# Shaping a nanobody against a DUF2442 protein

The target is a bacterial DUF2442 domain-containing protein.

Target sequence: MDFIPHVVEAEYIKNYTIRLRFSDGSIKIVSLESYVERGGVFSSLKDKEFFKNFFIDLNTLCWPNGADIAPERLYEIGKKVSNEMLEVAYEKS

Starting nanobody, numbered sequentially along the chain: QLQLVESGGGLVQAGGSMRLSCAASRNTEDMIVGWHRQAPGKQRELVAIILEETTNYADSVKGRFTISRDNTKNTVYLQMNSLKVEDTAVYYCAADDVNDGELYWGQGTQVTVSS

The two are predicted to dock like this:
Amino acid sequence: MDFIPHVVEAEYIKNYTIRLRFSDGSIKIVSLESYVERGGVFSSLKDKEFFKNFFIDLNTLCWPNGADIAPERLYEIGKKVSNEMLEVAYEKS
Amino acid sequence: QLQLVESGGGLVQAGGSMRLSCAASRNTEDMIVGWHRQAPGKQRELVAIILEETTNYADSVKGRFTISRDNTKNTVYLQMNSLKVEDTAVYYCAADDVNDGELYWGQGTQVTVSS
Repeated sequence: MDFIPHVVEAEYIKNYTIRLRFSDGSIKIVSLESYVERGGVFSSLKDKEFFKNFFIDLNTLCWPNGADIAPERLYEIGKKVSNEMLEVAYEKS
Repeated sequence: QLQLVESGGGLVQAGGSMRLSCAASRNTEDMIVGWHRQAPGKQRELVAIILEETTNYADSVKGRFTISRDNTKNTVYLQMNSLKVEDTAVYYCAADDVNDGELYWGQGTQVTVSS
């Protein structure tokens, strides 16, 4: 079965940075400042209270105005947290 | 490179308190910093982590241990309260610089809890 990364949890860290957990168990820190600068549906993300109002739908990160980011893209740009730092957040499943 | 030096370990009676320090050679504000421990004959386990203001703990220490950071001193602390004999271990500080993919370790400090 080919791997398809799904976002399963998201937590706001600071500024335009979110911690994501993916379906493969990995944790990645994503900086979304470049998306804030794109305009269009992403222009509302400049407001940090709106930015923090993200949610998970369609297996990825979404905002109430319809903006979303492909889960494969989040997986690609995210910076992986080492496995040694994962155990306290994720007890055995 | 990043150097981490743990201090503050020693002998303490059960029910007592102790604070460990992890002094870093440079700022770790943007890193994930954690405390691990390894008891004799056991595998090393992650006890607590801190990233920015977010903290998490192993279930075995929740409510008794607190991780904190003082960025003006480049130091991360582990406050251990209500210590139990099973908390006896070598405690290691680790820092994960996710930007460069490096995981840095200290040399460890011994904590011994006597009944």

Every structure here comes from a model, and every effect on binding is predicted from those structures rather than measured.

## The surface facing target M85 and V88

The first candidate makes two edits to the nanobody: G to L at position 34 and Y to V at position 57. In the starting design, which is the initial baseline, G34 grazes target M85 and Y57 grazes target V88. Predicted affinity after these edits stands below that of the baseline, so neither is kept. The model cannot place this candidate reliably on the target, and either edit could be responsible.

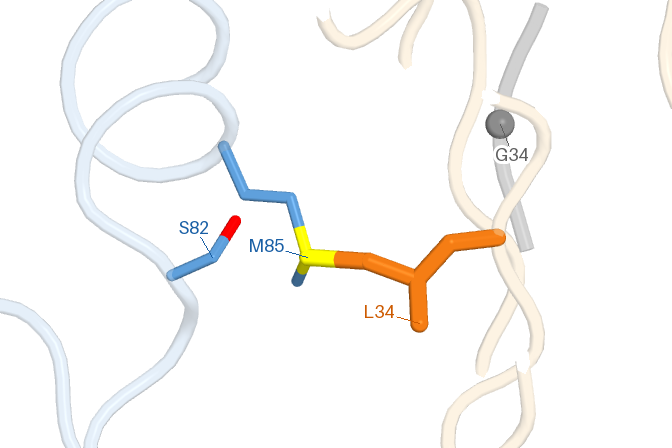
G to L at position 34, with the old side chain in gray, the new one in orange, and target S82 and M85 in blue. Each close-up shows one of several predicted models, with close polar atoms joined by dashes; the discussion ignores those that don't recur across predictions.

The next candidate changes I to V at position 49 and E to D at position 52, both in CDR2. I49 rests against target V88, while E52 lies against target I13 and K14 and forms a salt bridge with that lysine. Versus the baseline, the pair is predicted to bind worse and is dropped. No dependable structure emerges. Each edit removes one carbon while preserving the side chain's chemistry, so lost reach at either site is a plausible cause.

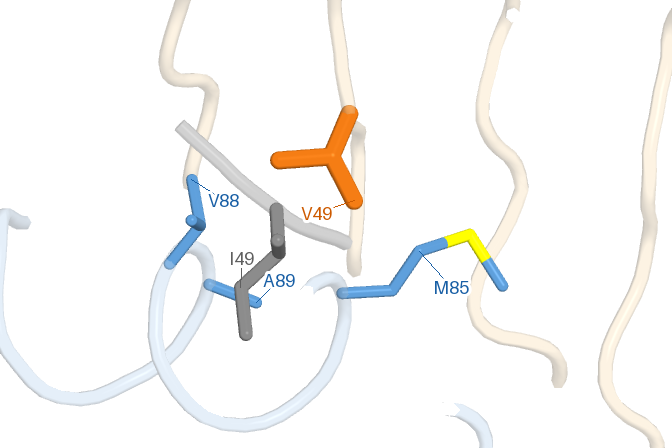
I to V at position 49, beside target M85, V88 and A89.

In CDR3, a single edit changes D to K at position 96. The aspartate hydrogen bonds to both the side chain and backbone of target S82, and sits against target M85. The modeled complex suggests that this edit loosens binding, so D96 stays. The lysine's placement is uncertain, but a long, positive side chain probably cannot stand in for a short carboxylate that accepts hydrogen bonds.

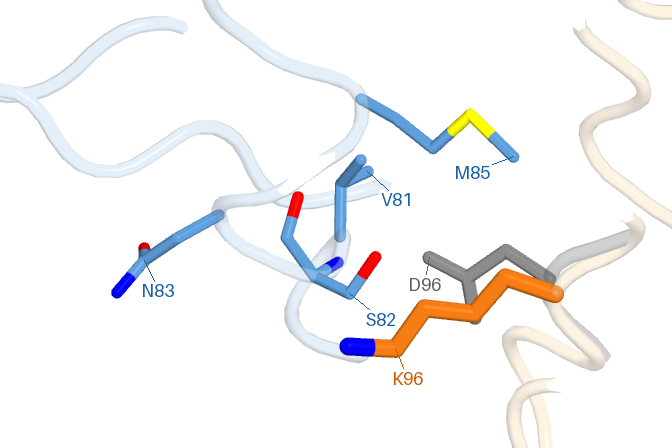
D to K at position 96, overlaid on the earlier design's pose, with target V81, S82, N83 and M85.

Another candidate pairs D to L at position 30 with I to V at position 49. D30, in CDR1, has no consistent partner on the target, whereas I49 contacts target V88. Computed affinity falls below that of the baseline, and the pair is set aside. There is no trustworthy pose to inspect. Suspicion falls on the valine because it trims an existing contact, although the leucine could also affect its own loop.

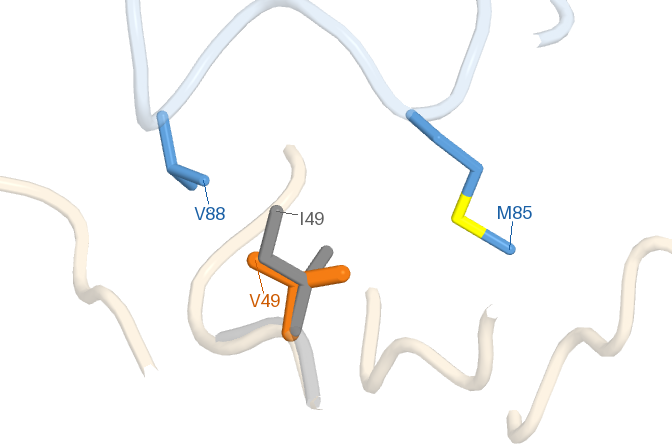
I to V at position 49, overlaid on the earlier design's pose, with target M85 and V88.

Next come I to Y at position 49 and L to I at position 51. I49 meets target V88, and L51 only brushes target I13 and I29. This candidate is predicted to bind about as well as the baseline, which stays in place. Its contacts cannot be assigned with confidence. Position 49 may tolerate a large aromatic side chain, though the two edits could also be offsetting each other.

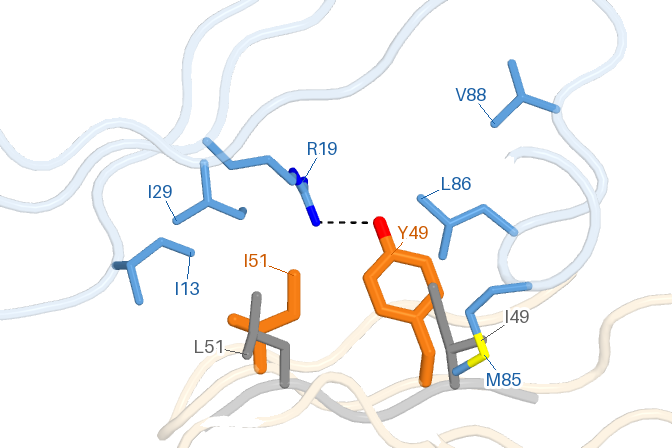
I to Y at position 49 and L to I at position 51, among target I13, R19, I29, M85 and V88.

The following candidate changes only G to V at position 34, where the glycine makes glancing contact with target M85. Modeling suggests that the edit weakens binding relative to the baseline, so glycine remains. The new pose is unresolved, but the result fits the earlier leucine candidate: having no side chain here may leave room for the target's methionine.

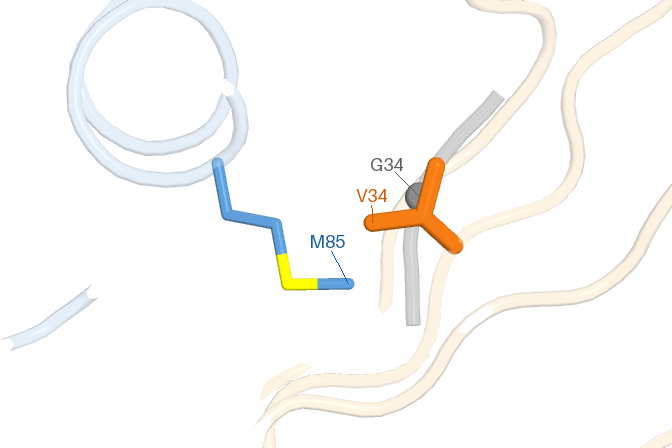
G to V at position 34, next to target M85.

## The CDR2 and CDR3 flanks

One candidate edits both loops, with T to H at position 54 and L to Y at position 103. T54 lightly touches target E11 and I13, and L103 leans on target E84. Expected affinity after these edits is lower than the baseline's, and both are discarded. Each brings a bulkier ring to the interface, but without a credible pose it is unclear whether either causes crowding.

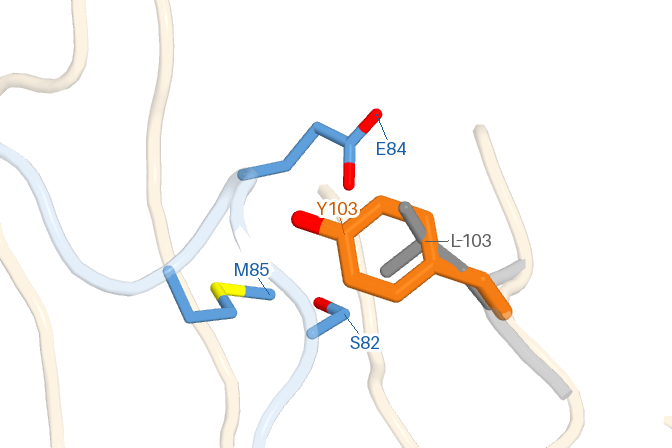
L to Y at position 103, overlaid on the earlier design's pose, with target S82, E84 and M85.

The next pairing is T to V at position 54 and V to Y at position 98. T54 skims target E11 and I13, while V98 sits against target K79 and V81. Versus the baseline, this candidate is predicted to bind better, and it becomes the new baseline.

Y98 keeps the contact with target K79 and trades target V81 for I29, on a strand. V54 makes only light contacts, now extending to target Y90, E91 and S93. The binder's unedited N56 also settles against target Y90 and hydrogen bonds to its backbone. The tyrosine may help by spanning loop and strand, but its contribution cannot be separated from the valine's.

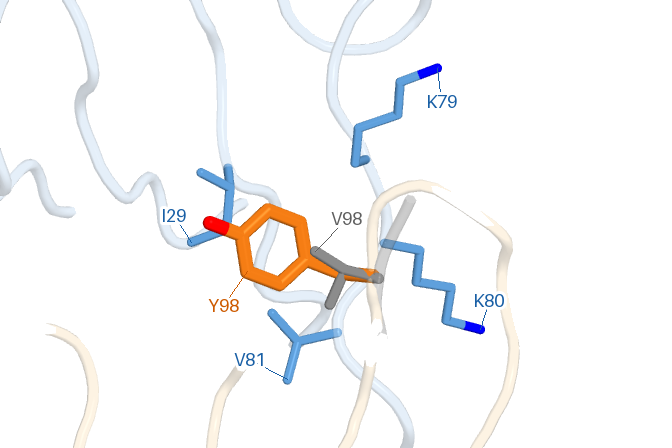
V to Y at position 98, with target I29, K79, K80 and V81.

On that background comes L to K at position 103, replacing the leucine that lies against target E84. The model suggests that this loosens binding greatly, so L103 is retained. A lysine near a glutamate looks attractive on paper, yet no reliable complex is found. The leucine's branched, nonpolar shape may be worth more here than an exposed charge pair that must compete with water.

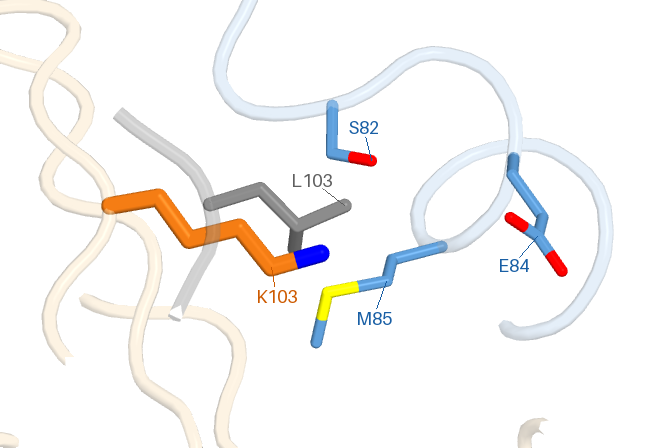
L to K at position 103, beside target S82, E84 and M85.

The next edits are A to N at position 58 and D to E at position 100. A58 just reaches target V88, and D100 has no persistent target contact. Predicted affinity stands above that of the baseline, and both edits are carried forward.

N58 still only grazes target V88, and E100 still lacks a steady partner. The differences appear elsewhere: the binder's V54 now presses on target I13, and its N56 exchanges the hydrogen bond to the backbone of target Y90 for one to target R19. The edited residues' own contacts do not explain the gain, which may come from a shift in how CDR2 sits.

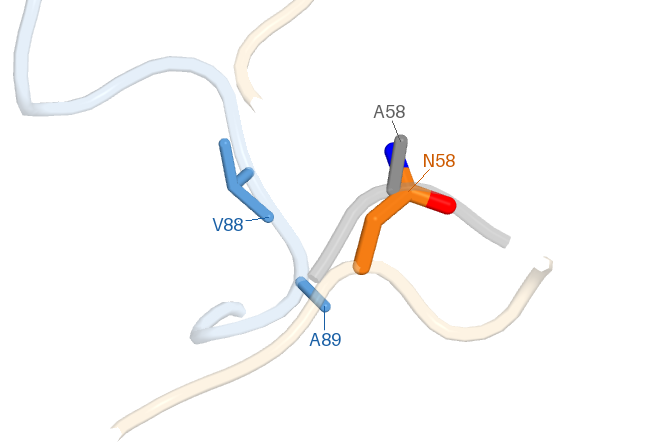
A to N at position 58, near target V88 and A89.

## Around target K79, V81 and I13

This candidate combines I to A at position 32 with N to Q at position 99. I32, in CDR1, nestles against target V81 and M85, while N99 brushes target K79. Versus the baseline, the combination is expected to bind worse, and it is not adopted.

A32 loses target V81 and hardly reaches M85, whereas Q99 behaves much as the asparagine did. Neighbors rearrange too: the binder's I49 and A94 meet target M85 as its L46 lets go, and Y98 picks up target V81. The likeliest reading is that these adjustments cannot replace the isoleucine's hydrophobic bulk.

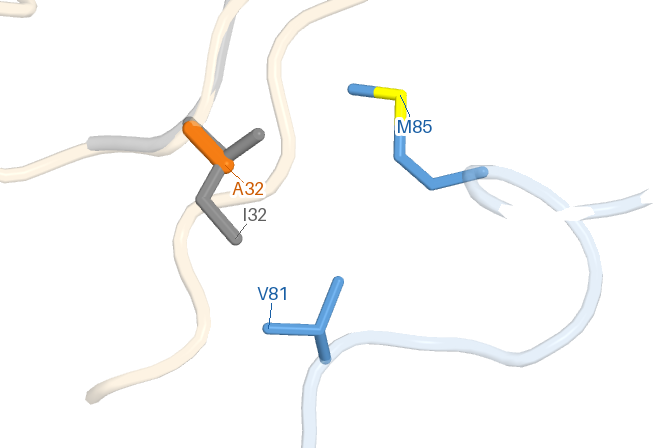
I to A at position 32, facing target V81 and M85.

Two tryptophans enter together, through L to W at position 51 and Y to W at position 98. In the current baseline, L51 rests on target I13, and Y98 on target I29 and K79. Modeling suggests much looser binding, and the baseline is unchanged. The candidate has no well-defined placement. One or both double rings may be too large for the space beside the target's strands.

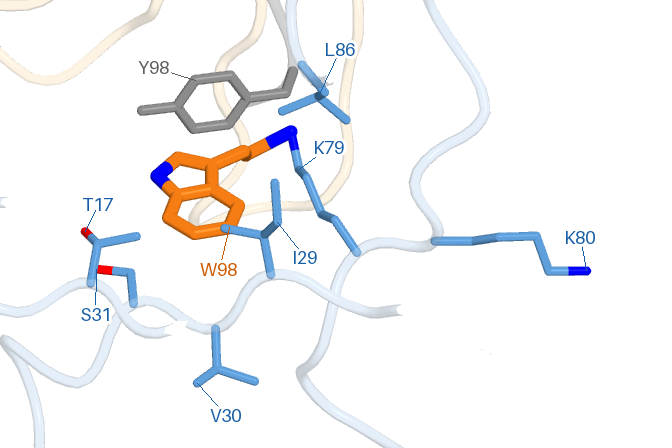
Y to W at position 98, with nearby target residues including I29, K79, K80 and L86.

Within CDR3, the next candidate changes N to E at position 99 and L to Y at position 103. N99 has a faint contact with target K79, and L103 sits on target E84. Computed affinity after these edits is below the baseline's, so neither is retained.

E99 now lies against target K79, and Y103 spreads across target S82, E84 and M85. However, the binder's D96 loses its hydrogen bond to the side chain of target S82. Both candidates containing Y103 fare worse, so the ring may disturb that neighboring polar contact. Touching more of the target need not make a better interface.

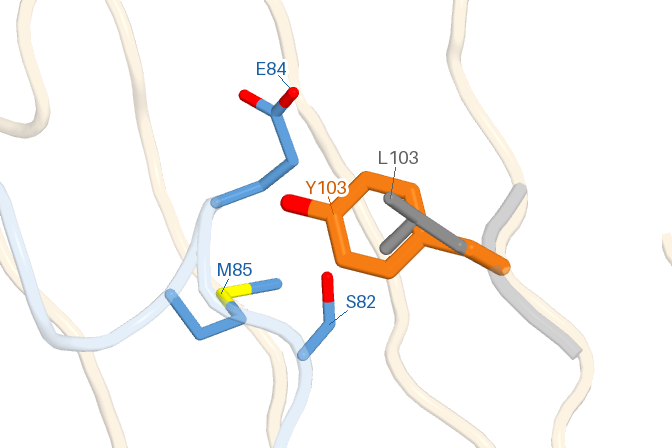
L to Y at position 103, alongside target S82, E84 and M85.

A lone edit follows, E to Y at position 52. The glutamate contacts target I13 and K14 and makes a salt bridge to the latter. Versus the baseline, the tyrosine version is predicted to bind better, and it takes over as the baseline.

Y52 contacts the same target residues without the salt bridge. A broad ring probably covers the isoleucine and the hydrocarbon stem of the lysine more effectively, and it avoids the cost of drawing a charge out of water. This fits the earlier aspartate candidate, where keeping the charge was no guarantee of success.

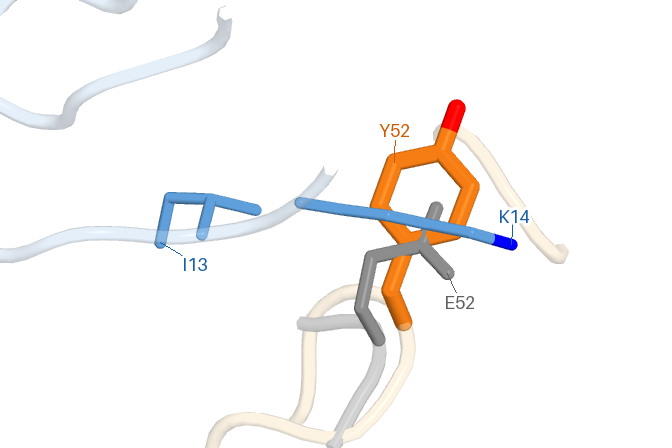
E to Y at position 52, against target I13 and K14.

## Where CDR2 meets target R19 and V88

The next candidate carries M to F at position 31 and I to K at position 49. M31 has no regular contact with the target, while I49 lies against target V88. The modeled complex suggests that the pair loosens binding, and it is left behind.

F31 finds no steady partner either. K49 hydrogen bonds to the backbone of target M85, but it gives up the contact with target V88 and brings a positive charge close to target R19. The binder's V54 also loses its packing against target E11. Repulsion and lost hydrophobic contact plausibly outweigh the new bond.

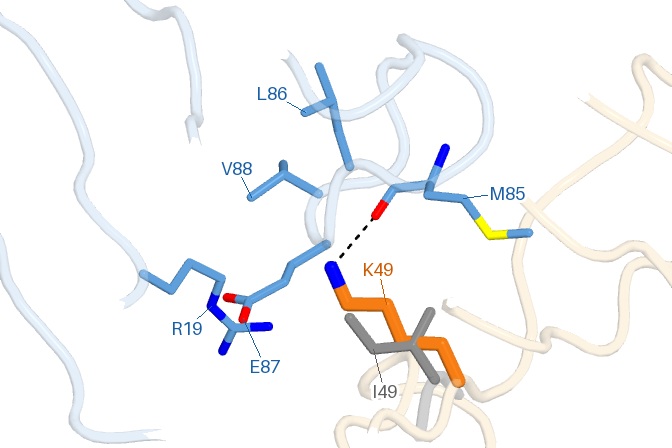
I to K at position 49, with target R19, M85 and V88 among the residues drawn.

Here I to V at position 49 is paired with N to D at position 58. I49 contacts target V88, and N58 lightly touches target V88 and E91. Predicted affinity stands far below that of the baseline, so both edits are rejected. The model settles on no convincing arrangement. An aspartate near target E91 could add charge repulsion to the cost of shortening position 49.

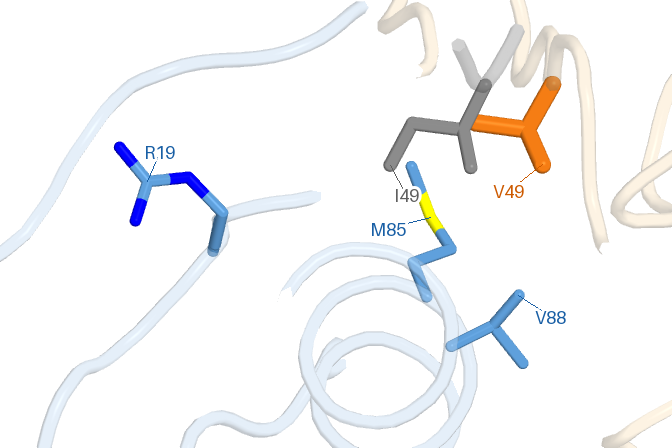
I to V at position 49, near target R19, M85 and V88.

The edit N to G at position 56 is tested alone. In this baseline, the asparagine hydrogen bonds to target R19 and to the backbone of target A89, while lying against target V88 and A89. Versus the baseline, the glycine version is predicted to bind far worse, and N56 stays.

No firm pose is available, but removing the side chain presumably breaks a link between a target strand and the loop near its C terminus. Glycine may also make CDR2 more flexible and harder to hold in position.

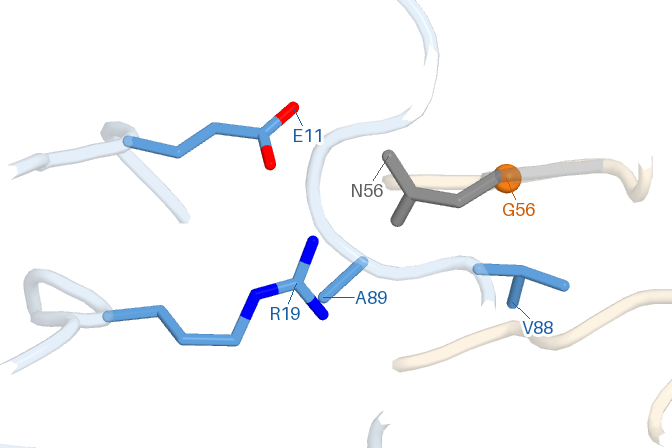
N to G at position 56, overlaid on the earlier design's pose, with target E11, R19, V88 and A89.

Another candidate joins I to V at position 49 with Y to R at position 57. I49 presses on target V88, while Y57 skims target V88 and E91. The modeled complex points to looser binding than the baseline's, and neither edit is kept.

V49 loses target V88 and only brushes M85. R57 grazes target V88, and the neighboring N56 loses its hydrogen bond to target R19. Every candidate containing V49 fares worse, whichever edit accompanies it. That suggests valine is too short here, although it is never tested alone.

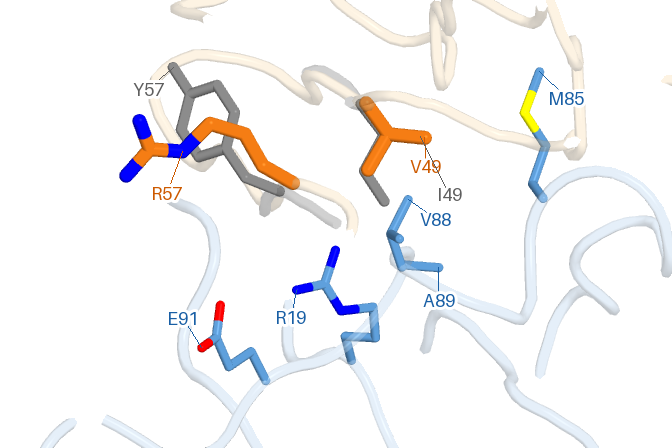
I to V at position 49 and Y to R at position 57, with target R19, M85, V88, A89 and E91.

## Polar contacts at target K14 and S82

This candidate changes E to Q at position 29 and D to W at position 96. In the baseline, E29 forms a salt bridge with target K14, and D96 hydrogen bonds to the side chain and backbone of target S82. Expected affinity after these edits stands below that of the baseline, which is retained.

Q29 has no lasting target contact. W96 stretches across target K80, V81, S82 and M85 and hydrogen bonds to the backbone of K80, but the bonds to S82 disappear, as does the packing of the binder's H36 against target M85. Together with the lysine result, this suggests that position 96 suits a small hydrogen bond acceptor, though the lost salt bridge may also contribute.

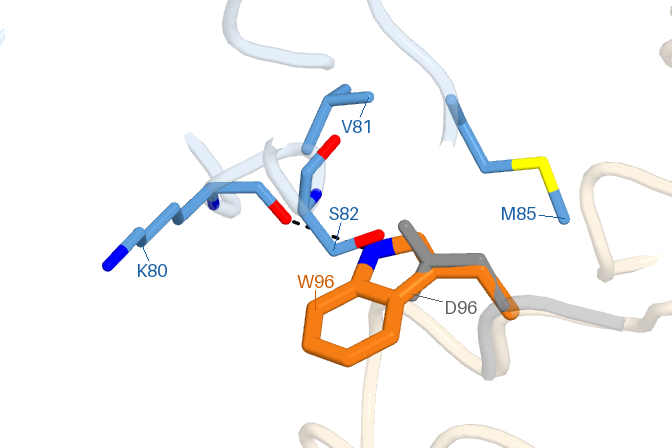
D to W at position 96, with target K80, V81, S82 and M85.

## The interface as a whole

The best design overall is: QLQLVESGGGLVQAGGSMRLSCAASRNTEDMIVGWHRQAPGKQRELVAIILYEVTNYNDSVKGRFTISRDNTKNTVYLQMNSLKVEDTAVYYCAADDYNEGELYWGQGTQVTVSS

It carries E to Y at position 52, T to V at position 54, A to N at position 58, V to Y at position 98 and D to E at position 100. It is predicted to bind far better than the start, with moderate confidence in the modeled interface.

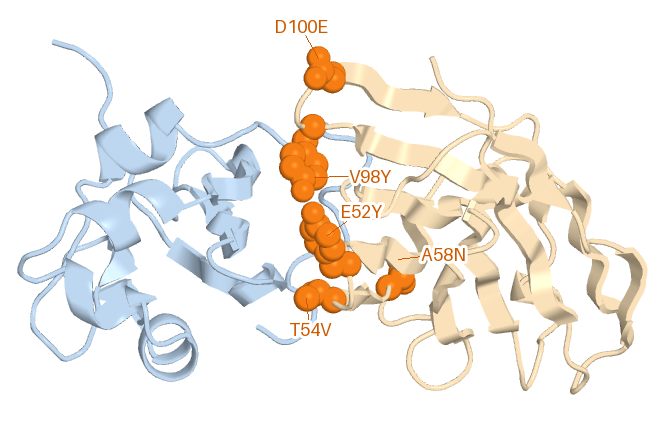
The whole final complex, with the target in pale blue, the binder in pale orange, and side chains that differ from the start as orange spheres.

The predictions favor a hydrophobic center around target V81, M85 and V88, supplied by the binder's I32, L46 and I49, with glycine at position 34 apparently leaving room. Beside it, the binder's H36 hydrogen bonds to the backbone of target E84, while L103 and W105 rest against that same residue.

They also favor short polar side chains at two anchors: D96 for target S82, and N56 for target R19 and A89. Toward the edges, tyrosine is preferred to glutamate at position 52, over target I13 and K14, with the binder's L51 and V54 adding nonpolar contact and E29 pairing with the lysine. Y98 spans target I29 and K79, though its benefit is seen only together with V54.

The clearest edits to avoid, each predicted to weaken binding on its own, are glycine at position 56, lysine at 96 or 103, and valine at 34. Paired edits also argue against shrinking positions 32 or 49, placing like charges near target R19 or E91, using tyrosine at 103, and putting tryptophan at both 51 and 98. In these models, added contact is a poor trade when it costs the hydrogen bonds to target S82.